Mutating a nanobody against an Achromobacter HPt domain-containing protein

The surface this nanobody covers is a mostly helical patch on an HPt domain-containing protein from an unclassified Achromobacter. Two helical stretches, well apart in sequence, contribute a mixture of hydrophobic, small polar and charged residues. Every structure and every effect on binding described here is computed, not measured.

The target, which may be one domain of the full protein: MDADEDSSAGSRDRRTRANVFPKAILVAMRQATDASCGVISRALITHDPEAIWRELHALCGGLLSLGSVELAELCKGLQHVLREEGIEVFAGLWPALRAELMETLDALPAAQDDDVSS

The starting nanobody: QVQLQESGGGLVQPGGSLTLSCAASGYISSIKVMGWFRQAPGKENEGVAAIFMGDGDTTYADSVKGRFTISRDNAKDTVYLRMNSLKPEDTAIYYCASAEDEVAAISGFEYWGQGTQVTVSS

Predicted starting complex, target first:
Amino acid sequence: MDADEDSSAGSRDRRTRANVFPKAILVAMRQATDASCGVISRALITHDPEAIWRELHALCGGLLSLGSVELAELCKGLQHVLREEGIEVFAGLWPALRAELMETLDALPAAQDDDVSS
Amino acid sequence: QVQLQESGGGLVQPGGSLTLSCAASGYISSIKVMGWFRQAPGKENEGVAAIFMGDGDTTYADSVKGRFTISRDNAKDTVYLRMNSLKPEDTAIYYCASAEDEVAAISGFEYWGQGTQVTVSS
């Protein structure tokens, strides 16, 4: 259960695997992520790849601050599709990728914190 | 089926204004999103503005924000693009487009008009 065995490179990040995300932060990030996804959807309607990239880049930067490997890989995938496959391919995949992003965020373990949901 | 007809294009001086109209006919009750696109000489088609026909919510390309306004009439069968502070780079053929929902609009809109020319030149 010490991370030495399964962490040749990752032992330095053991804390990020469990109960490292305060609930209030996850709630705030969920709301911000949903809003950013809405902005991306509307930018897709006008076919504005620079606006989509700008919002995706900002969203991914915020999500990376959580230290989640799963979210980081999803962010890389989203950016890869937009850059390498183009806006039309990204647009076709976007509803499913958005759902997967939100599900991944919702699945992050919440720390036991003293913030009371109101 | 949906048919779209643009009008209102023309020649205008830099800094001037112009209003485009797009009349929809056919099964207009199926239209959820209408938008304006443009294609300048030597450039790819780009989105300008879009409006959700039900609640009137709008979105704009960054290059036109603050200068262009999309709106719709009460019957929700006509949309307008009011263009202010026009620049030479706004010179393009402007196309109206419609979609049955947001997913269809994201995928590239289903119905298109024939286009109307806007030329901004002194």

Residues are numbered sequentially along each chain, not by an antibody scheme. Mutations are always in the binder, and each step is made on and compared with the template, meaning the best design so far.

1. F52K/D57N/T58P changes CDR2, trading an aromatic ring for a positive charge, removing a negative charge and constraining the backbone with proline. The starting nanobody has no reliable placement on the target, so the old residues have no contacts to assign. Computed binding goes down. The variant cannot be placed reliably either, which leaves the loss without a structural explanation.

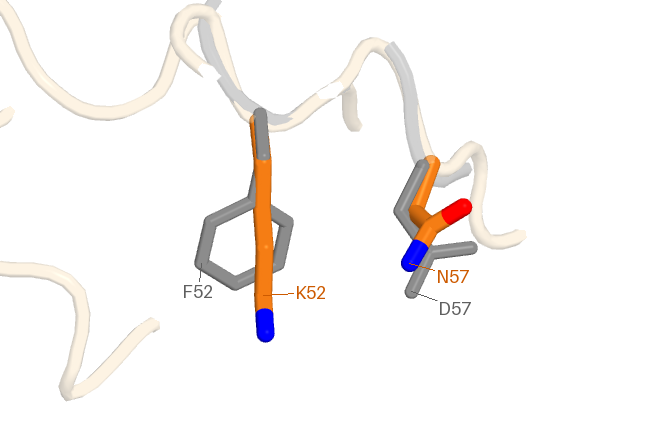
F52K and D57N with the binders superposed and no target residue near enough to draw; close-ups show old side chains in gray, new ones in orange and target residues in blue. Here and below, any dashes link polar atoms that lie close in one sampled model; the text counts only contacts that most of the models share.

2. M53T/A105G/I106Y puts a shorter, polar residue in CDR2 and a glycine followed by an aromatic ring in CDR3. Again, what the old residues touch is unknown. The result is a predicted loss. The binding geometry is still uncertain, no single mutation can be blamed, and the starting sequence remains the template.

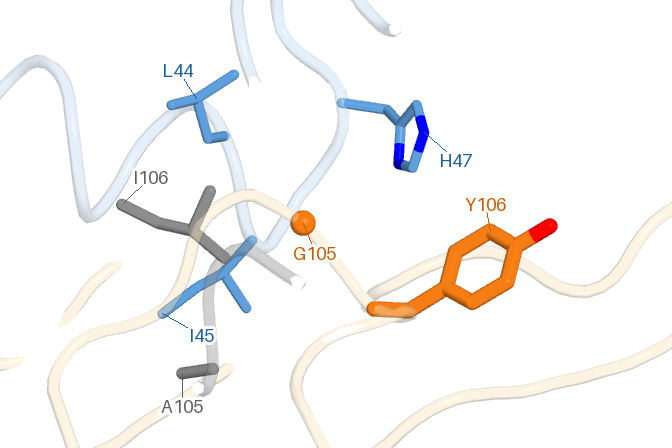
I106Y and A105G with the binders superposed, beside target L44, I45 and H47.

3. I28T replaces a hydrophobic CDR1 residue, whose contacts are likewise undefined, with a smaller, polar one. Predicted binding is improved, and T28 is carried forward. The nanobody now has a defined position, with CDR2 and CDR3 against the target. T28 itself makes no lasting contact there, so the contacts do not explain the gain and the effect may be indirect.

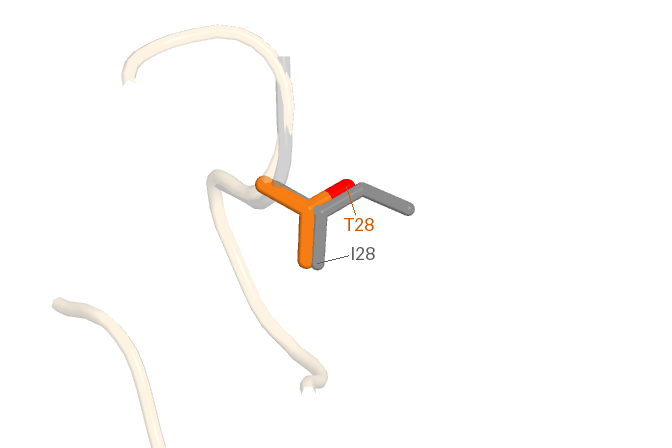
I28T with the binders superposed and no target residue close enough to draw.

4. V103Y/A105G/I106N reworks CDR3. In the template, V103 grazes target R98, A105 just reaches target I45, and I106 rests against target S41 and A91. The modelled interaction gets much stronger, and all three mutations enter the template. Y103 lies across target D34, C37, G38 and R98, with a backbone hydrogen bond to target W94. G105 makes a backbone hydrogen bond to target S41, and N106 sits against target L44. The whole binder also shifts: its A50 meets target I45, and its S107 hydrogen-bonds to the backbone of target A91. In exchange, binder F52 leaves target I45, binder D55 loses its salt bridge to target R42, and binder T59 loses its hydrogen bond to target T46. Plausibly the ring bridges the two helical stretches while glycine lets the loop lie close, but this step alone cannot divide the credit.

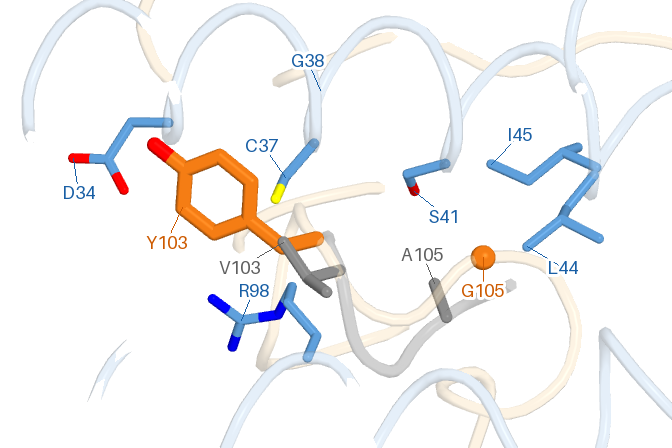
V103Y and A105G with the binders superposed, among target D34, C37, G38, S41, L44, I45 and R98.

5. F52D/Y103L/G105M alters the ring that leans on target R42, the tyrosine that spans target D34, C37, G38 and R98, and the glycine bonded to target S41. There is a large predicted loss, and the binder no longer has a dependable position. Removing two aromatic rings could cost packing, and methionine could crowd the loop away from the helix, but these effects cannot be separated here.

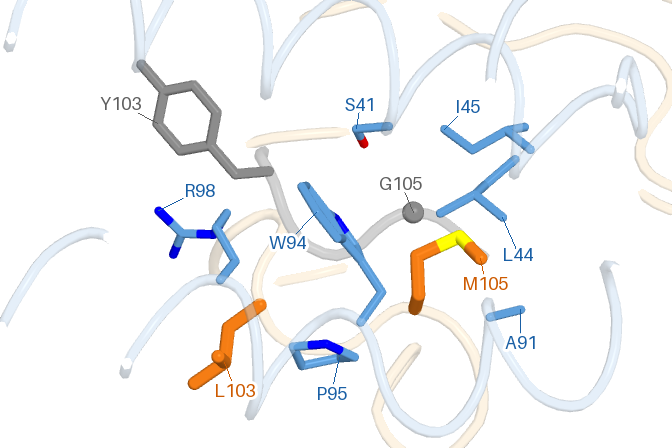
Y103L and G105M with the binders superposed, near target S41, L44, I45, A91, W94, P95 and R98.

6. F52L/T59E/S107K involves both contacting loops. Binder F52 and T59 lie against target R42, while binder S107 bonds to the backbone of target A91 and touches target P95. Computed binding goes down sharply. No trustworthy arrangement emerges, so there are no new contacts to read. A glutamate next to the target's arginine might look attractive, but nothing here supports a salt bridge between them.

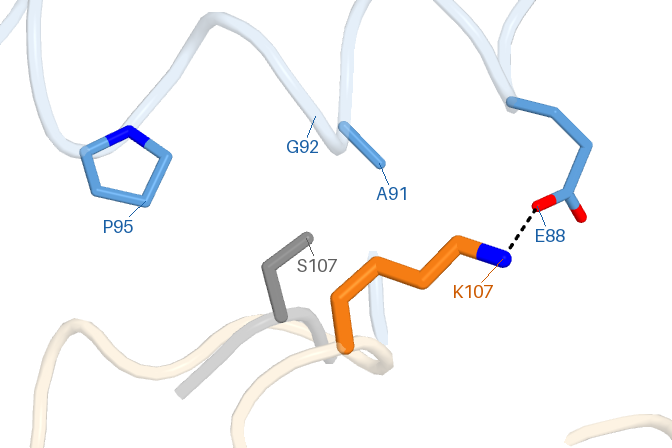
S107K with target E88, A91, G92 and P95.

7. F52Y/N106I/S107T adds a hydroxyl to the ring on target R42, and puts branched residues in place of the asparagine on target L44 and the serine bonded to target A91. Predicted binding is greatly reduced. Y52 still lies on target R42, and binder F37 picks up target I45. However, I106 only brushes target L44, I45 and A91, while T107 skims target A91, G92 and P95 without the hydrogen bond. Neighbouring beta-branched residues may keep CDR3 from seating closely, although a contribution from F52Y cannot be excluded.

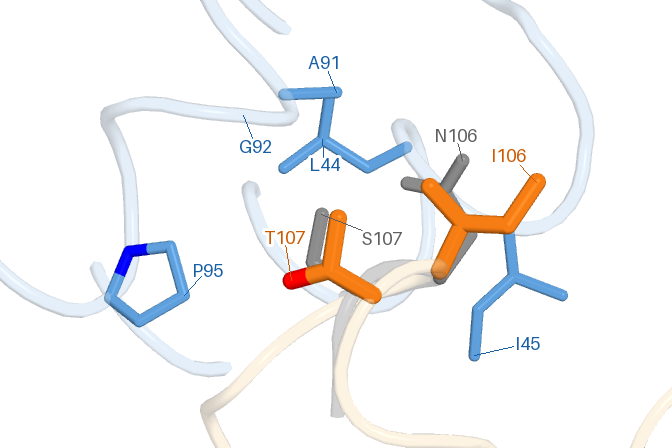
S107T and N106I alongside target L44, I45, A91, G92 and P95.

8. A50M/T59A/Y103H lengthens the alanine against target I45, trims the threonine against target R42, and puts a smaller ring where tyrosine reaches from target D34 to R98. The combination is predicted to be very harmful. The binder's placement becomes uncertain. Crowding at position 50 and reduced coverage at 59 and 103 are all reasonable suspects.

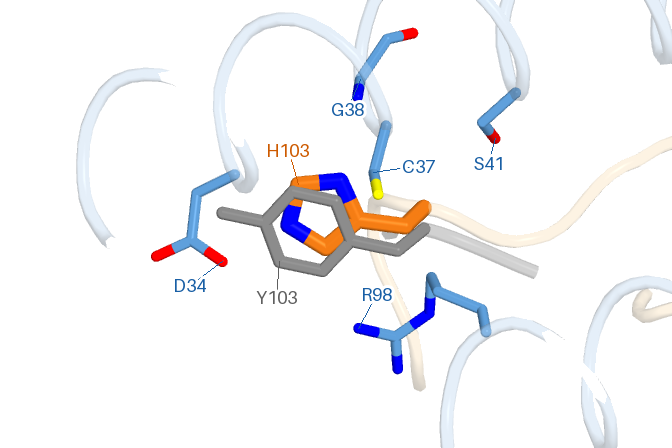
Y103H with the binders superposed, next to target D34, C37, G38, S41 and R98.

9. S107K now comes alone, replacing the serine that hydrogen-bonds to the backbone of target A91 and touches target P95. This gives a predicted gain, and K107 joins the template. The lysine rests against target A91 without the hydrogen bond, so the contacts do not readily explain the improvement. Attraction to nearby target E88 is conceivable, but no salt bridge is seen. The loss in step 6 therefore probably comes from F52L, T59E or the way the mutations combine.

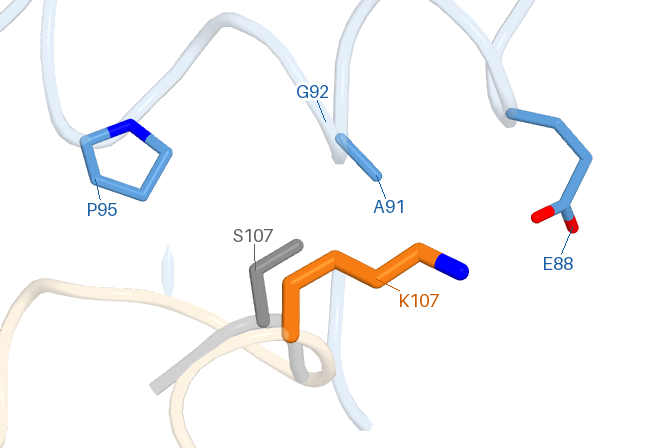
S107K beside target E88, A91, G92 and P95.

10. N106V swaps the amide lying on target L44 for a branched hydrophobic side chain. The modelled interaction gets weaker. V106 still contacts target L44, and binder K107 even gains a contact with target G92, so lost packing is not the obvious cause. Asparagine tolerates backbone conformations that valine and isoleucine disfavor, and a preference of that kind would also fit step 7.

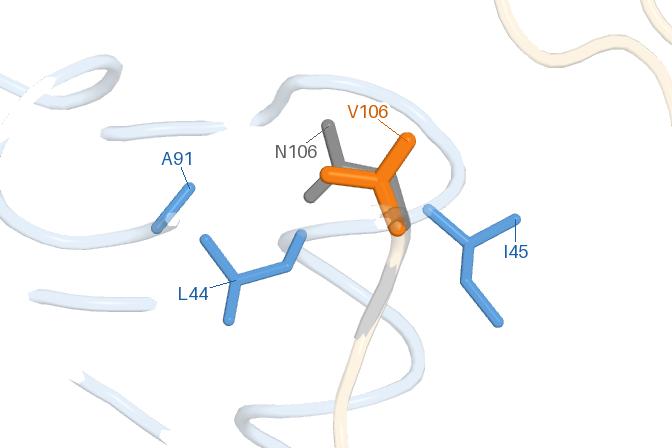
N106V with target L44, I45 and A91.

11. A50T/Y103W/K107S enlarges both the alanine on target I45 and the ring over target D34, C37, G38 and R98, and returns the lysine on target A91 to serine. Predicted binding is much reduced, and the complex has no convincing geometry. Undoing step 9 presumably costs something, but the earlier template was well placed with serine. That points toward the added bulk at position 50, 103 or both.

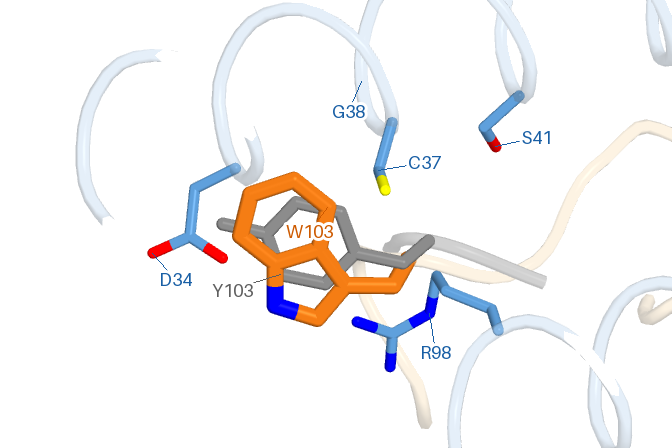
Y103W with the binders superposed, among target D34, C37, G38, S41 and R98.

12. S29D introduces a negative charge at a CDR1 position that has no persistent contact with the target. Predicted binding is essentially unchanged, and the template keeps its serine. The aspartate does not engage the target either, which is probably why the charge matters so little.

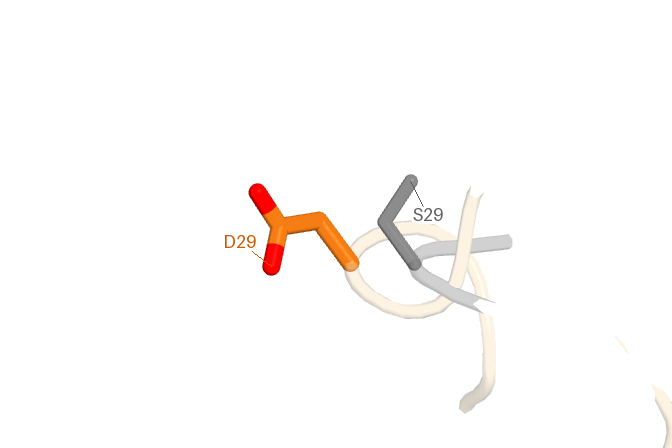
S29D, with no target residue within drawing range.

13. F52V replaces the CDR2 ring that lies against target R42 with a short aliphatic side chain. Computed binding goes down. V52 hardly reaches the arginine, and a new contact between binder F37 and target I45 does not make up the difference. An aromatic face is a good partner for arginine's long side chain and flat guanidinium group, and valine probably lacks the reach and area to substitute.

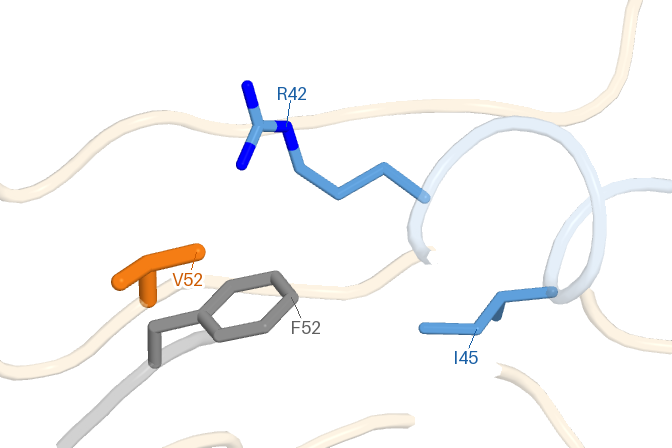
F52V next to target R42 and I45.

14. Y103V restores the starting residue in place of the tyrosine that covers target D34, C37, G38 and R98 and makes a backbone hydrogen bond to target W94. The predicted loss is large. V103 touches target R98 and makes backbone hydrogen bonds to target S41 and R98, but no longer covers the rest of that patch. Binder G105 loses its bond to target S41, and binder T59 leaves target R42. Meanwhile binder F52 returns to target I45, and binder D55 and E102 form salt bridges with target R42, partly recalling the arrangement before step 4. The tyrosine thus appears to hold the binder in its newer position, and the added salt bridges do not compensate for its removal.

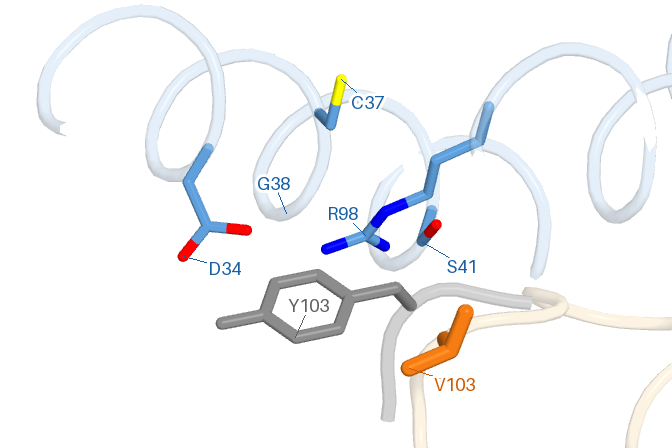
Y103V with target D34, C37, G38, S41 and R98.

15. A50D puts a carboxylate where a methyl group meets target I45. The modelled interaction gets far weaker, and the binder cannot be located with confidence. The likely reason is that aspartate is larger and would have to shed water against a hydrophobic side chain that offers no polar partner. Together with the less direct evidence from methionine and threonine in steps 8 and 11, this suggests a site for something small and nonpolar.

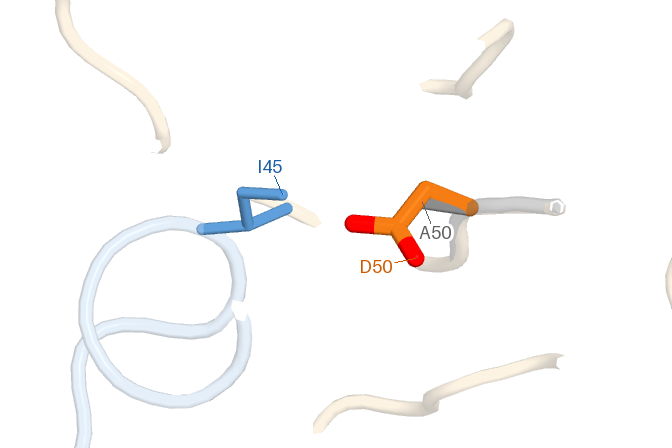
A50D with the binders superposed, beside target I45.

16. G105N adds a side chain to the CDR3 residue that makes a backbone hydrogen bond to target S41. It is predicted to be strongly harmful. The resulting placement is too uncertain to supply contacts. Glycine probably allows a close approach or a backbone turn that larger residues disturb, which would also fit the methionine in step 5.

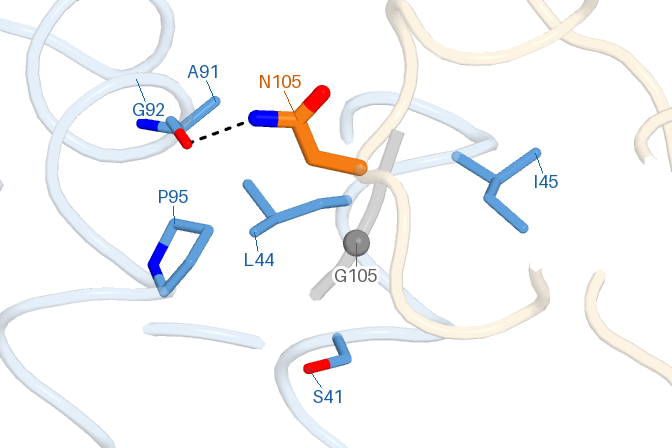
G105N among target S41, L44, I45, A91, G92 and P95.

17. Y103N exchanges the ring spanning target D34, C37, G38 and R98 for a small polar amide. Computed binding goes down steeply. Much like valine, N103 touches target R98 and makes backbone hydrogen bonds to target S41 and R98, while binder E102 loses its own backbone bond to target S41. Since a polar and a nonpolar replacement give up the same packing, the tyrosine's size and shape seem to matter more than polarity alone.

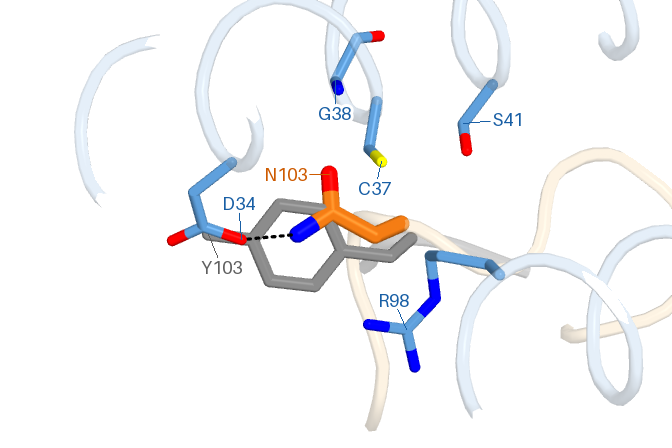
Y103N alongside target D34, C37, G38, S41 and R98.

18. D101K/E102M/A104V changes the tyrosine's neighbours in CDR3. D101 lightly touches target R98, E102 has a backbone hydrogen bond to target S41, and A104 grazes target S41, W94 and P95. The outcome is a large predicted loss, with no well-defined complex. Lysine might repel the target's arginine, methionine removes another negative charge, and valine might crowd the loop, but none of these is tested alone.

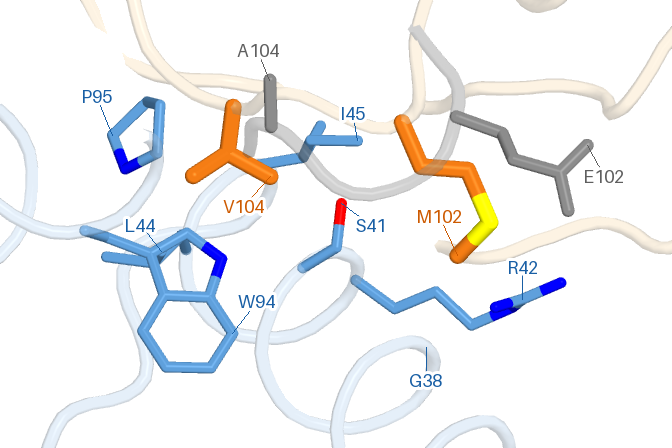
A104V and E102M with the binders superposed, near target G38, S41, R42, L44, I45, W94 and P95.

The best design overall is the template from step 9, carrying I28T/V103Y/A105G/I106N/S107K. Its predicted binding is greatly improved over the start, and its interface is modelled with confidence.

Its sequence: QVQLQESGGGLVQPGGSLTLSCAASGYTSSIKVMGWFRQAPGKENEGVAAIFMGDGDTTYADSVKGRFTISRDNAKDTVYLRMNSLKPEDTAIYYCASAEDEYAGNKGFEYWGQGTQVTVSS

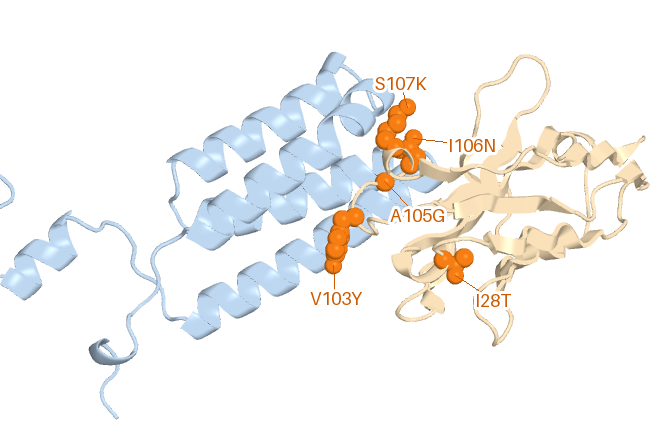
The whole final complex, with the target in pale blue, the binder in pale orange and the side chains that differ from the start as orange spheres.

On this target, the predictions favor a CDR3 that lies close along the helices and spans them with an aromatic ring. Binder Y103 is the clearest anchor, covering target D34, C37, G38 and R98 and making a backbone hydrogen bond to target W94. Valine and asparagine each bring a large predicted loss there, while leucine, histidine and tryptophan appear only in losing combinations. Binder E102 and G105 make backbone hydrogen bonds to target S41, and position 105 is best left as glycine. Asparagine is preferred to valine at binder position 106, against target L44, and lysine to serine at 107, against target A91.

In CDR2, the predictions favor a small nonpolar residue at position 50 against target I45, which binder F109 also contacts from CDR3. They favor phenylalanine at 52 against target R42, where binder T59 adds packing and binder D57 a salt bridge. Away from the interface, threonine is preferred to isoleucine at binder position 28 for reasons the contacts do not reveal. Binder D62 sits near the like-charged target D48, a possible weakness that remains untested. The changes to avoid, on these predictions, are a negative charge at 50, a small side chain at 52 or 103, added bulk at 105 and beta-branching at 106.